The starting design is a 64-residue minibinder against the chi subunit of DNA polymerase III from Gammaproteobacteria. All structures and binding effects described here are computed predictions, and none was measured.

Target sequence: MSNWWCEIAAERWRSGKRVLIACEDEKQAYRLDEALWARPAESFVPHNLAGEGPRGGAPVEIAWPQKRSSSPRDILISLRTSFADFATAFTEVVDFVPYEDSLKQLARERYKAYRVAGFNLNTATWK

Starting binder sequence: PPERDVLLAELATSEAALGLPPPAPLAEIERLYEEARRRYPGDPEKQNSFERLERRIERLRAAQ

Here is the predicted structure of the unmutated complex.
Amino acid sequence: MSNWWCEIAAERWRSGKRVLIACEDEKQAYRLDEALWARPAESFVPHNLAGEGPRGGAPVEIAWPQKRSSSPRDILISLRTSFADFATAFTEVVDFVPYEDSLKQLARERYKAYRVAGFNLNTATWK
Amino acid sequence: PPERDVLLAELATSEAALGLPPPAPLAEIERLYEEARRRYPGDPEKQNSFERLERRIERLRAAQ
Repeated sequence: MSNWWCEIAAERWRSGKRVLIACEDEKQAYRLDEALWARPAESFVPHNLAGEGPRGGAPVEIAWPQKRSSSPRDILISLRTSFADFATAFTEVVDFVPYEDSLKQLARERYKAYRVAGFNLNTATWK
Repeated sequence: PPERDVLLAELATSEAALGLPPPAPLAEIERLYEEARRRYPGDPEKQNSFERLERRIERLRAAQ
């Protein structure tokens, strides 16, 4: 099963970057936490949930609205359905365009919000 | 002014695990822990992650 956000988080970590993964709620955060134990295979990306890590947090940290990141990060990977207003604190953001047509409208709204906030937009197909 | 870049990963397939993957069974979590310890013994960057996974295993065992 493809896990684009795991692969991107791992690649950025290997490049020496500190990553924030932002999601919708605690339930999703626990599932993302479990996914990173297993994926990418054999990588064992060092990660924690916000508030549960060492001082300053692991290189990859998972946060949701009720739990902010432990420290500043280099890159935001946003898994939220709407534009995260704190994205403007990052110079590099990764978001997605879902395959499902029913979810594409929310992605178009996020796209518009990035443009309004002054981001340069780039798209790449994930295989 | 500093530039801000967003990369939109265009997904070619449905990713059922994107939001809410099914919980891993205890045996799978135990296997991952043992493999990680074997591959990365004493890795300081992963130490906290190993401790968190160990505590999760302890909780799951206690719930059986």

The binder meets the target through a strand and two helices. The strand, R4 to L11, lies between two target segments, forming backbone hydrogen bonds along T91–V97 on one side and N120–W126 on the other. A long loop then passes target R31 and leads into the helices, which cover target W37, F44 and P46. On the second helix, binder R52 and R56 form salt bridges with acidic target residues.

Each design is made from, and compared with, the parent sequence, meaning the best sequence up to that point.

## Design 1: E15Y

The binder bearing E15Y is predicted to underperform the parent sequence. Loop residue E15 only grazes the target's N-terminus, E100 and W126. The tyrosine rests against target M1, while binder L11 loses contact with target W4 and P98, suggesting that the new ring unsettles the end of the strand.

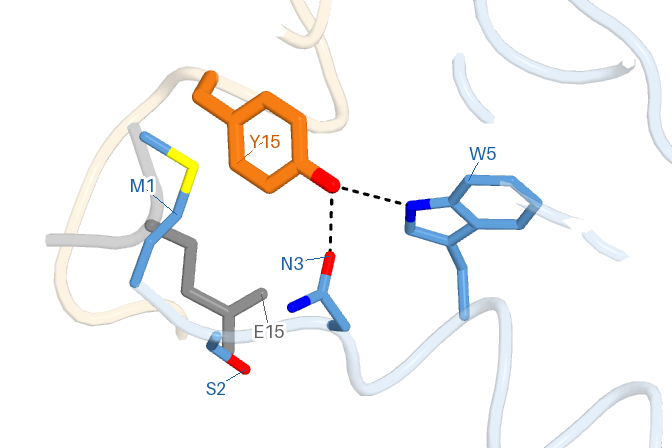
E15Y near target M1, S2, N3 and W5, with the old binder overlaid on the new pose, the old side chain gray, the new one orange and target residues blue. Throughout, dashed lines are the polar contacts of just the one model drawn; some don't hold up in repeat predictions, and the text doesn't count them.

## Design 2: L8R/S49Q

The computed outcome for L8R/S49Q, relative to the parent sequence, is a large loss. Binder L8 normally nestles among target D95, V97, Y111 and T123, while binder S49 contacts target W37 and the H47 backbone. The variant cannot be placed reliably. Burying a charge at position 8 is a plausible cause, but the longer side chain at 49 may contribute.

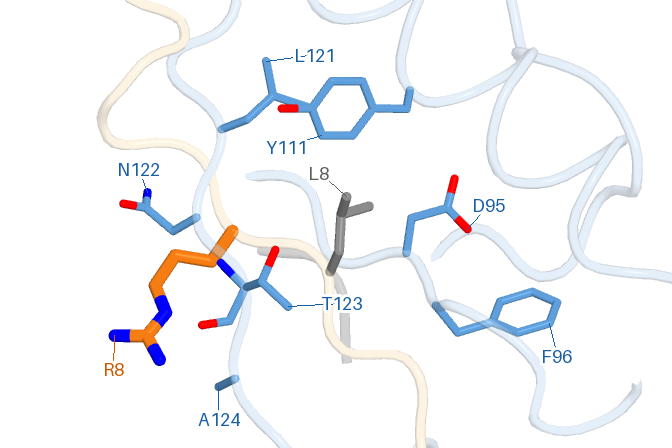
L8R overlaid on the parent's pose, near target D95, Y111, L121 and T123.

## Design 3: R4S

Predicted binding with R4S worsens. At the start of the strand, arginine lies against target T88 and F119 and hydrogen-bonds to the T88 backbone. Serine keeps F119 but bonds to the target F90 backbone instead. Binder D5, V6 and L7 each lose a contact, so the longer side chain may help seat the strand.

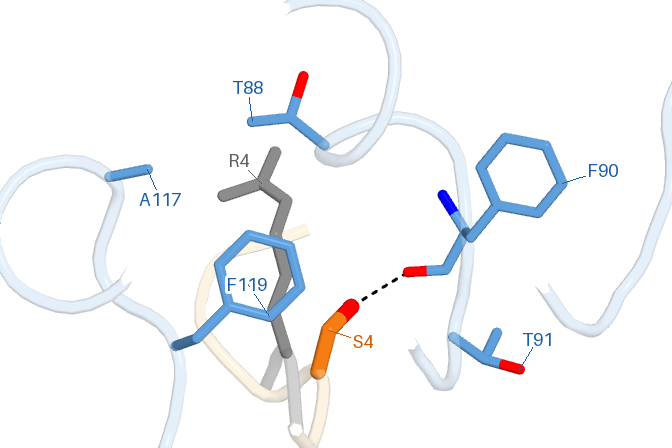
R4S with target T88, F90, T91 and F119.

## Design 4: P21F

The P21F mutant is expected to bind about as well as the parent sequence. This loop position trades packing against target R31 for contact with target M1. Its backbone hydrogen bond to R31 survives, which may explain the tolerance.

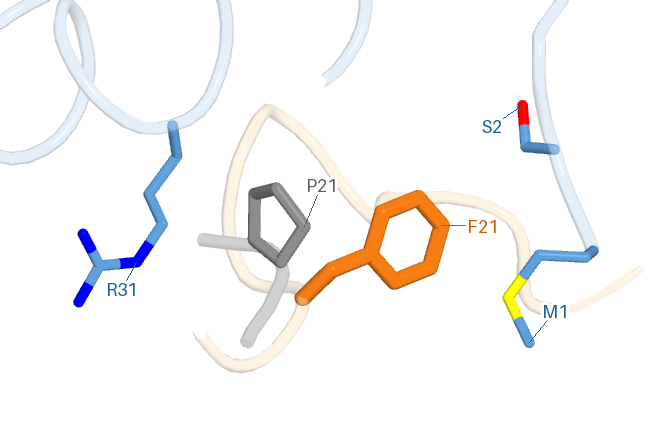
P21F with target M1, S2 and R31.

## Design 5: L18F

In the prediction, L18F leaves the binder binding about as tightly. The loop leucine touches target F96, and phenylalanine additionally reaches target L79, R80 and T81. The wider footprint brings no evident benefit, and the mutation is not kept.

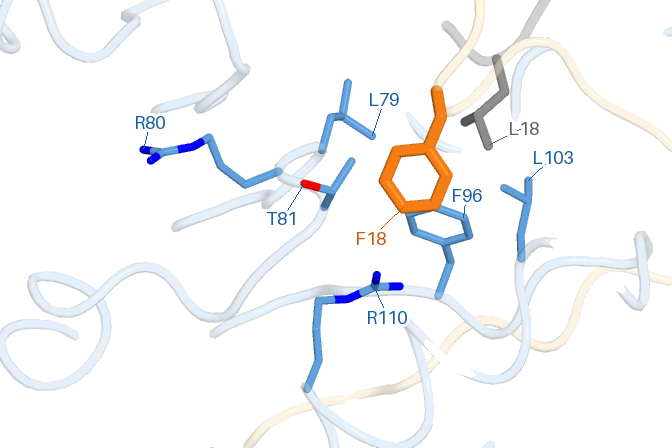
L18F with target L79, R80, T81 and F96, the old binder overlaid on the new pose.

## Design 6: R39E

Following R39E, the modelled complex shows essentially unchanged binding. Binder R39, on the first helix, forms a salt bridge with target E42, whereas glutamate makes no lasting target contact. That even a charge reversal is tolerated suggests this bridge contributes little. The parent sequence retains R39.

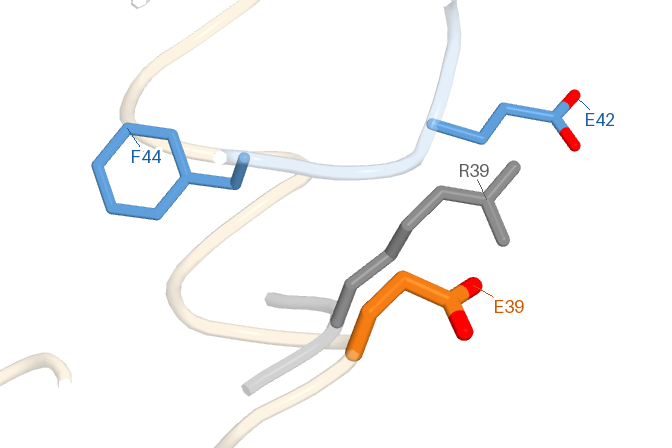
R39E with target E42 and F44.

## Design 7: L53F

The binder bearing L53F falls behind the parent sequence in predicted binding. Both side chains reach from the second helix to target W37, but the variant loses the distant contact between binder L11 and target W126. The larger, stiffer ring may shift how the binder sits.

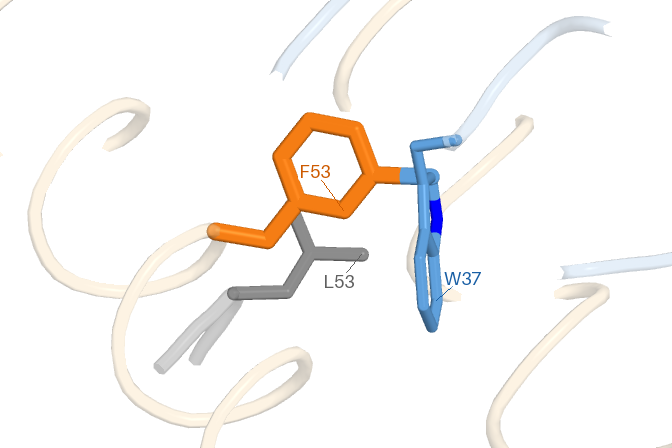
L53F with target W37.

## Design 8: E15M

Against the parent sequence, the predicted outcome for E15M is a large loss. No dependable placement emerges, and the faint contacts of binder E15 do not explain so strong an effect. Since tyrosine also fares worse, this loop position may need a charged, well-solvated side chain.

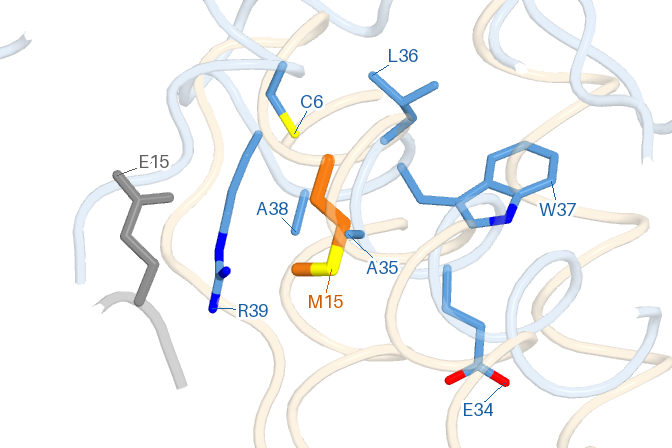
E15M overlaid on the parent's pose, with target C6, E34, W37 and R39.

## Design 9: A17T/L53F

Computed binding with A17T/L53F worsens. Neither alanine nor threonine at loop position 17 holds a steady target contact. Binder F53 again meets target W37, and binder L11 again loses target W126. The result resembles L53F alone, with no sign of rescue from the threonine or from a new contact between binder S14 and target Y99.

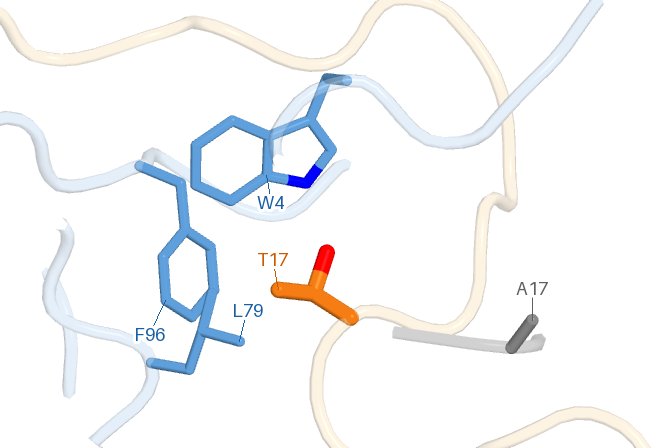
A17T with target W4, L79 and F96, the old binder overlaid on the new pose.

## Design 10: P21G

The P21G mutant is predicted to bind more avidly than the parent sequence. Glycine gives up packing against target R31 but keeps the backbone hydrogen bond. Binder R4, L18 and R56 gain contacts with target T91, Q28 and W37, respectively, while binder L11 and S49 shed some packing. Because phenylalanine here is neutral, the benefit probably reflects glycine's flexibility more than the removal of proline. P21G is carried forward.

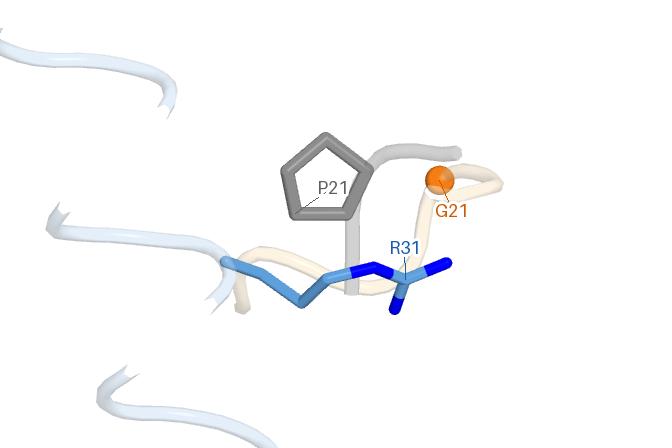
P21G with target R31.

## Design 11: G21I/K46L

G21I/K46L is expected to leave the binder binding far less tightly. Isoleucine restores packing against target R31, and position 46 on the second helix moves from target F44 to P46. Binder E45 loses target W13, and binder Y40 loses its hydrogen bond to the target E42 backbone. A stiffer loop, a displaced helix or both could be responsible.

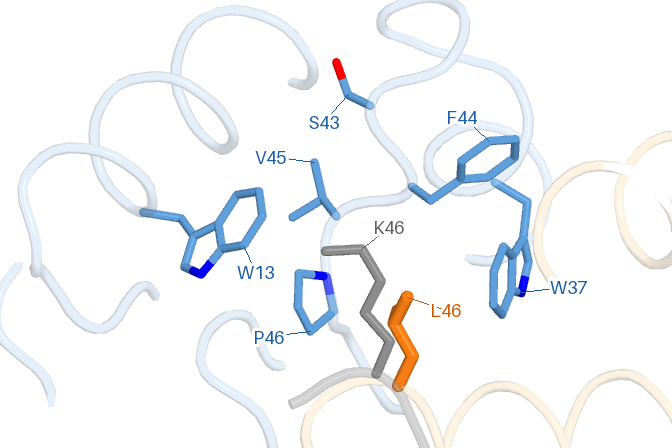
K46L with target W13, W37, F44 and P46.

## Design 12: E3T/E45L

Following E3T/E45L, the modelled complex shows impaired binding. Position 3 only brushes target T91 and N120 in either form. Binder E45 hydrogen-bonds to target W13 and lies against W13, P46 and P59, of which leucine retains only P59. Leucine's inability to accept that hydrogen bond is a plausible cause, although neither mutation is tested alone.

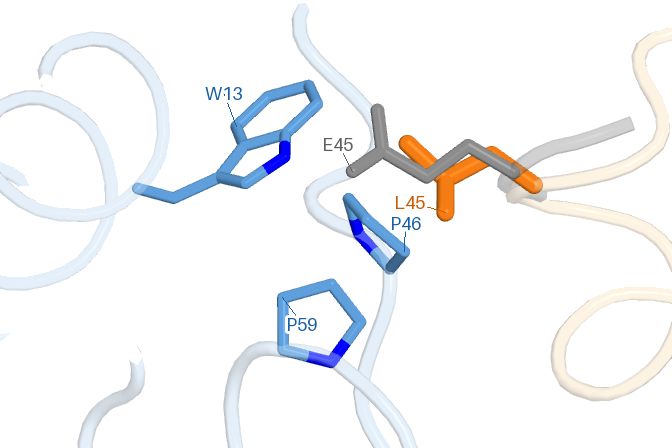
E45L with target W13, P46 and P59.

## Design 13: R4E/R52A

The binder bearing R4E/R52A is predicted to fall far short of the parent sequence. Alanine at 52 removes salt bridges to target D33 and E52, a hydrogen bond to the H47 backbone, and packing against W37 and N48. Glutamate at 4 loses target T88 and T91. Both changes may hurt, since R4S is already unfavorable and alanine leaves an acidic patch without its partner.

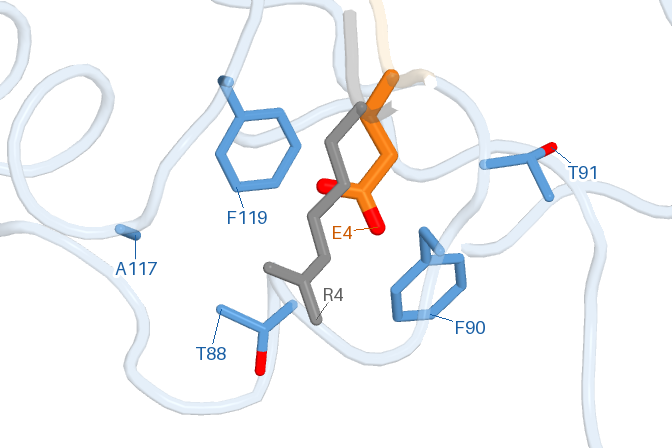
R4E with target T88, T91, A117 and F119.

## Design 14: I29L/E35R

The computed outcome for I29L/E35R, relative to the parent sequence, is a gain. On the first helix, position 29 shifts its glancing contact from target E34 to W37. Binder E35 has no steady partner, whereas R35 takes over the salt bridge to target E42 from binder R39. Binder K46 gains hydrogen bonds to the target S43 and F44 backbone, and binder S49 exchanges its bond to target H47 for one to W37.

Replacing a negative charge near target E42 may help the helices settle, but the two mutations cannot be credited separately. Both join P21G in the parent sequence.

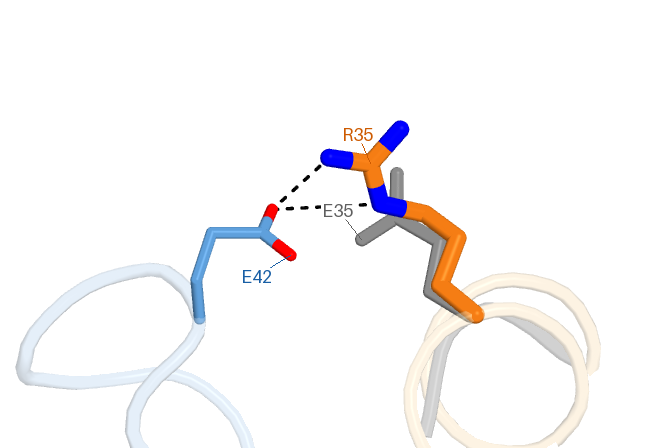
E35R with target E42.

## Design 15: P23A/K46H

Predicted binding with P23A/K46H worsens sharply. Alanine loses the loop proline's contact with target R31. Histidine keeps the hydrogen bond to the target F44 backbone, drops the one to S43, and leans on target W13 and P46. Binder D5 and L7 also lose strand contacts, suggesting a broad shift that either mutation could cause.

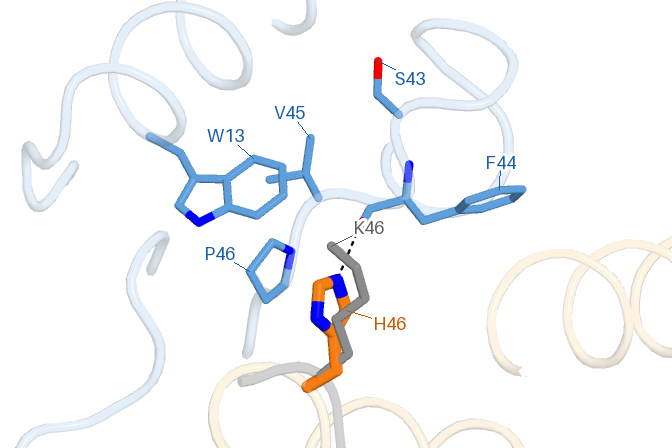
K46H with target W13, S43, F44 and P46.

## Design 16: E10D/R56L

The E10D/R56L mutant is expected to bind less avidly than the parent sequence. The shorter aspartate loses target V97 and T125, and backbone pairing with target W126 disappears at binder positions 10 and 12. Leucine at 56 keeps target W37 but loses Y30 and the salt bridge to D33. Strand fraying and the missing charge may both contribute.

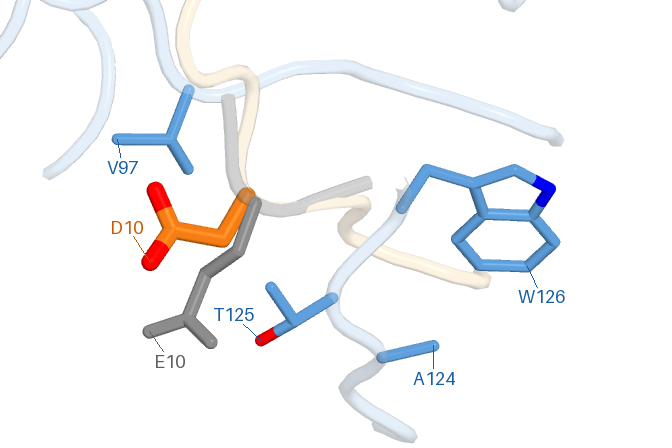
E10D with target V97, A124, T125 and W126.

## Design 17: L18Q

L18Q is predicted to leave the binder binding about as tightly. The side chain moves from target L79 to F96, and a few contacts lapse elsewhere. With phenylalanine also neutral, position 18 appears to accept varied chemistry. The parent sequence keeps leucine.

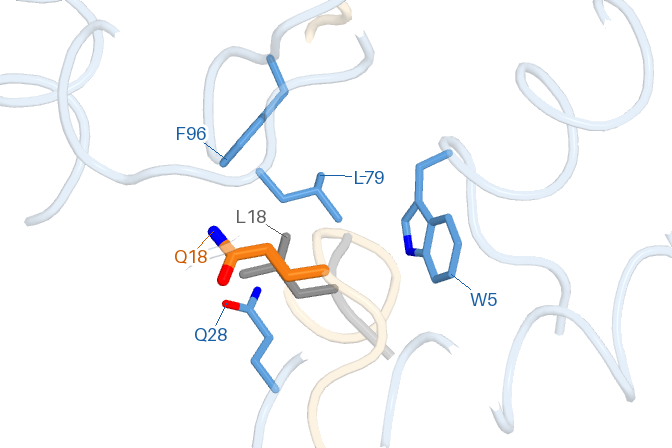
L18Q with target W5, Q28, L79 and F96.

## Design 18: A9V/A12W

Following A9V/A12W, the modelled complex shows much the same binding. Valine preserves alanine's contact with target W4 and its backbone pairing with target D95 and V97. Tryptophan at 12 loses the backbone bond to target W126 and merely skims Y99, so its bulk appears to go unused. Neither mutation is kept.

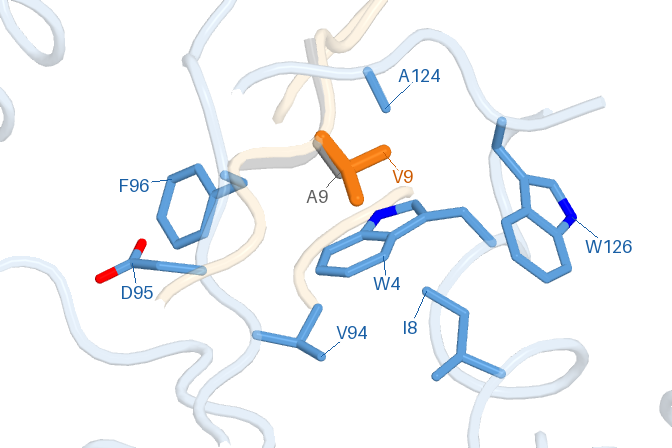
A9V with target W4, I8, D95 and F96.

## Overall result and design guidance

The best sequence is design 14, which carries P21G/I29L/E35R. It ranks far above the starting design in predicted binding, and its interface is modelled with confidence.

Final binder sequence: PPERDVLLAELATSEAALGLGPPAPLAELERLYERARRRYPGDPEKQNSFERLERRIERLRAAQ

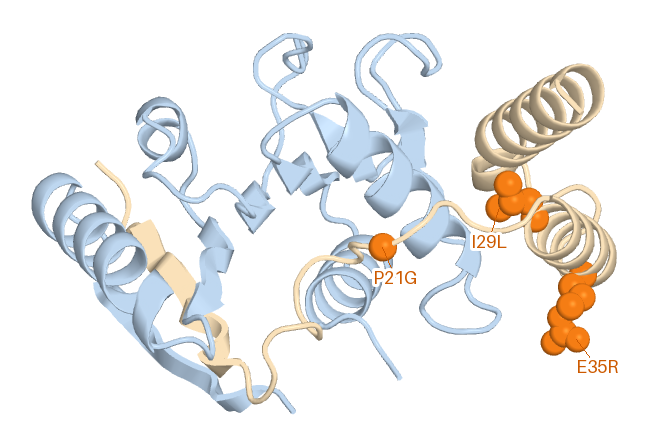
The final complex, with the target pale blue, the binder pale orange and side chains that differ from the start as orange spheres.

The predictions favor a binder strand paired along both edges, with hydrophobic V6 and L8 facing target Y114, F119, L121 and Y111. Long polar side chains suit its ends, with arginine at 4 reaching the target T88 backbone and glutamate at 10 reaching target T125. In the loop, they favor glycine at 21 and glutamate at 15, while position 18 is permissive.

On the helices, the favored pattern sets R52 and R56 against the acidic patch of target D33 and E52, and R35, accompanied by L29, near target E42. Binder E45 and K46 supply hydrogen bonds to target W13 and the S43–F44 backbone, and leucine suits position 53 beside target W37.

The clearest changes to avoid are serine at 4, a large hydrophobic residue at 15 and phenylalanine at 53. The predictions also argue against adding charge at 8, shortening 10, or removing the charges at 45, 46, 52 and 56, although that evidence comes only from paired mutations.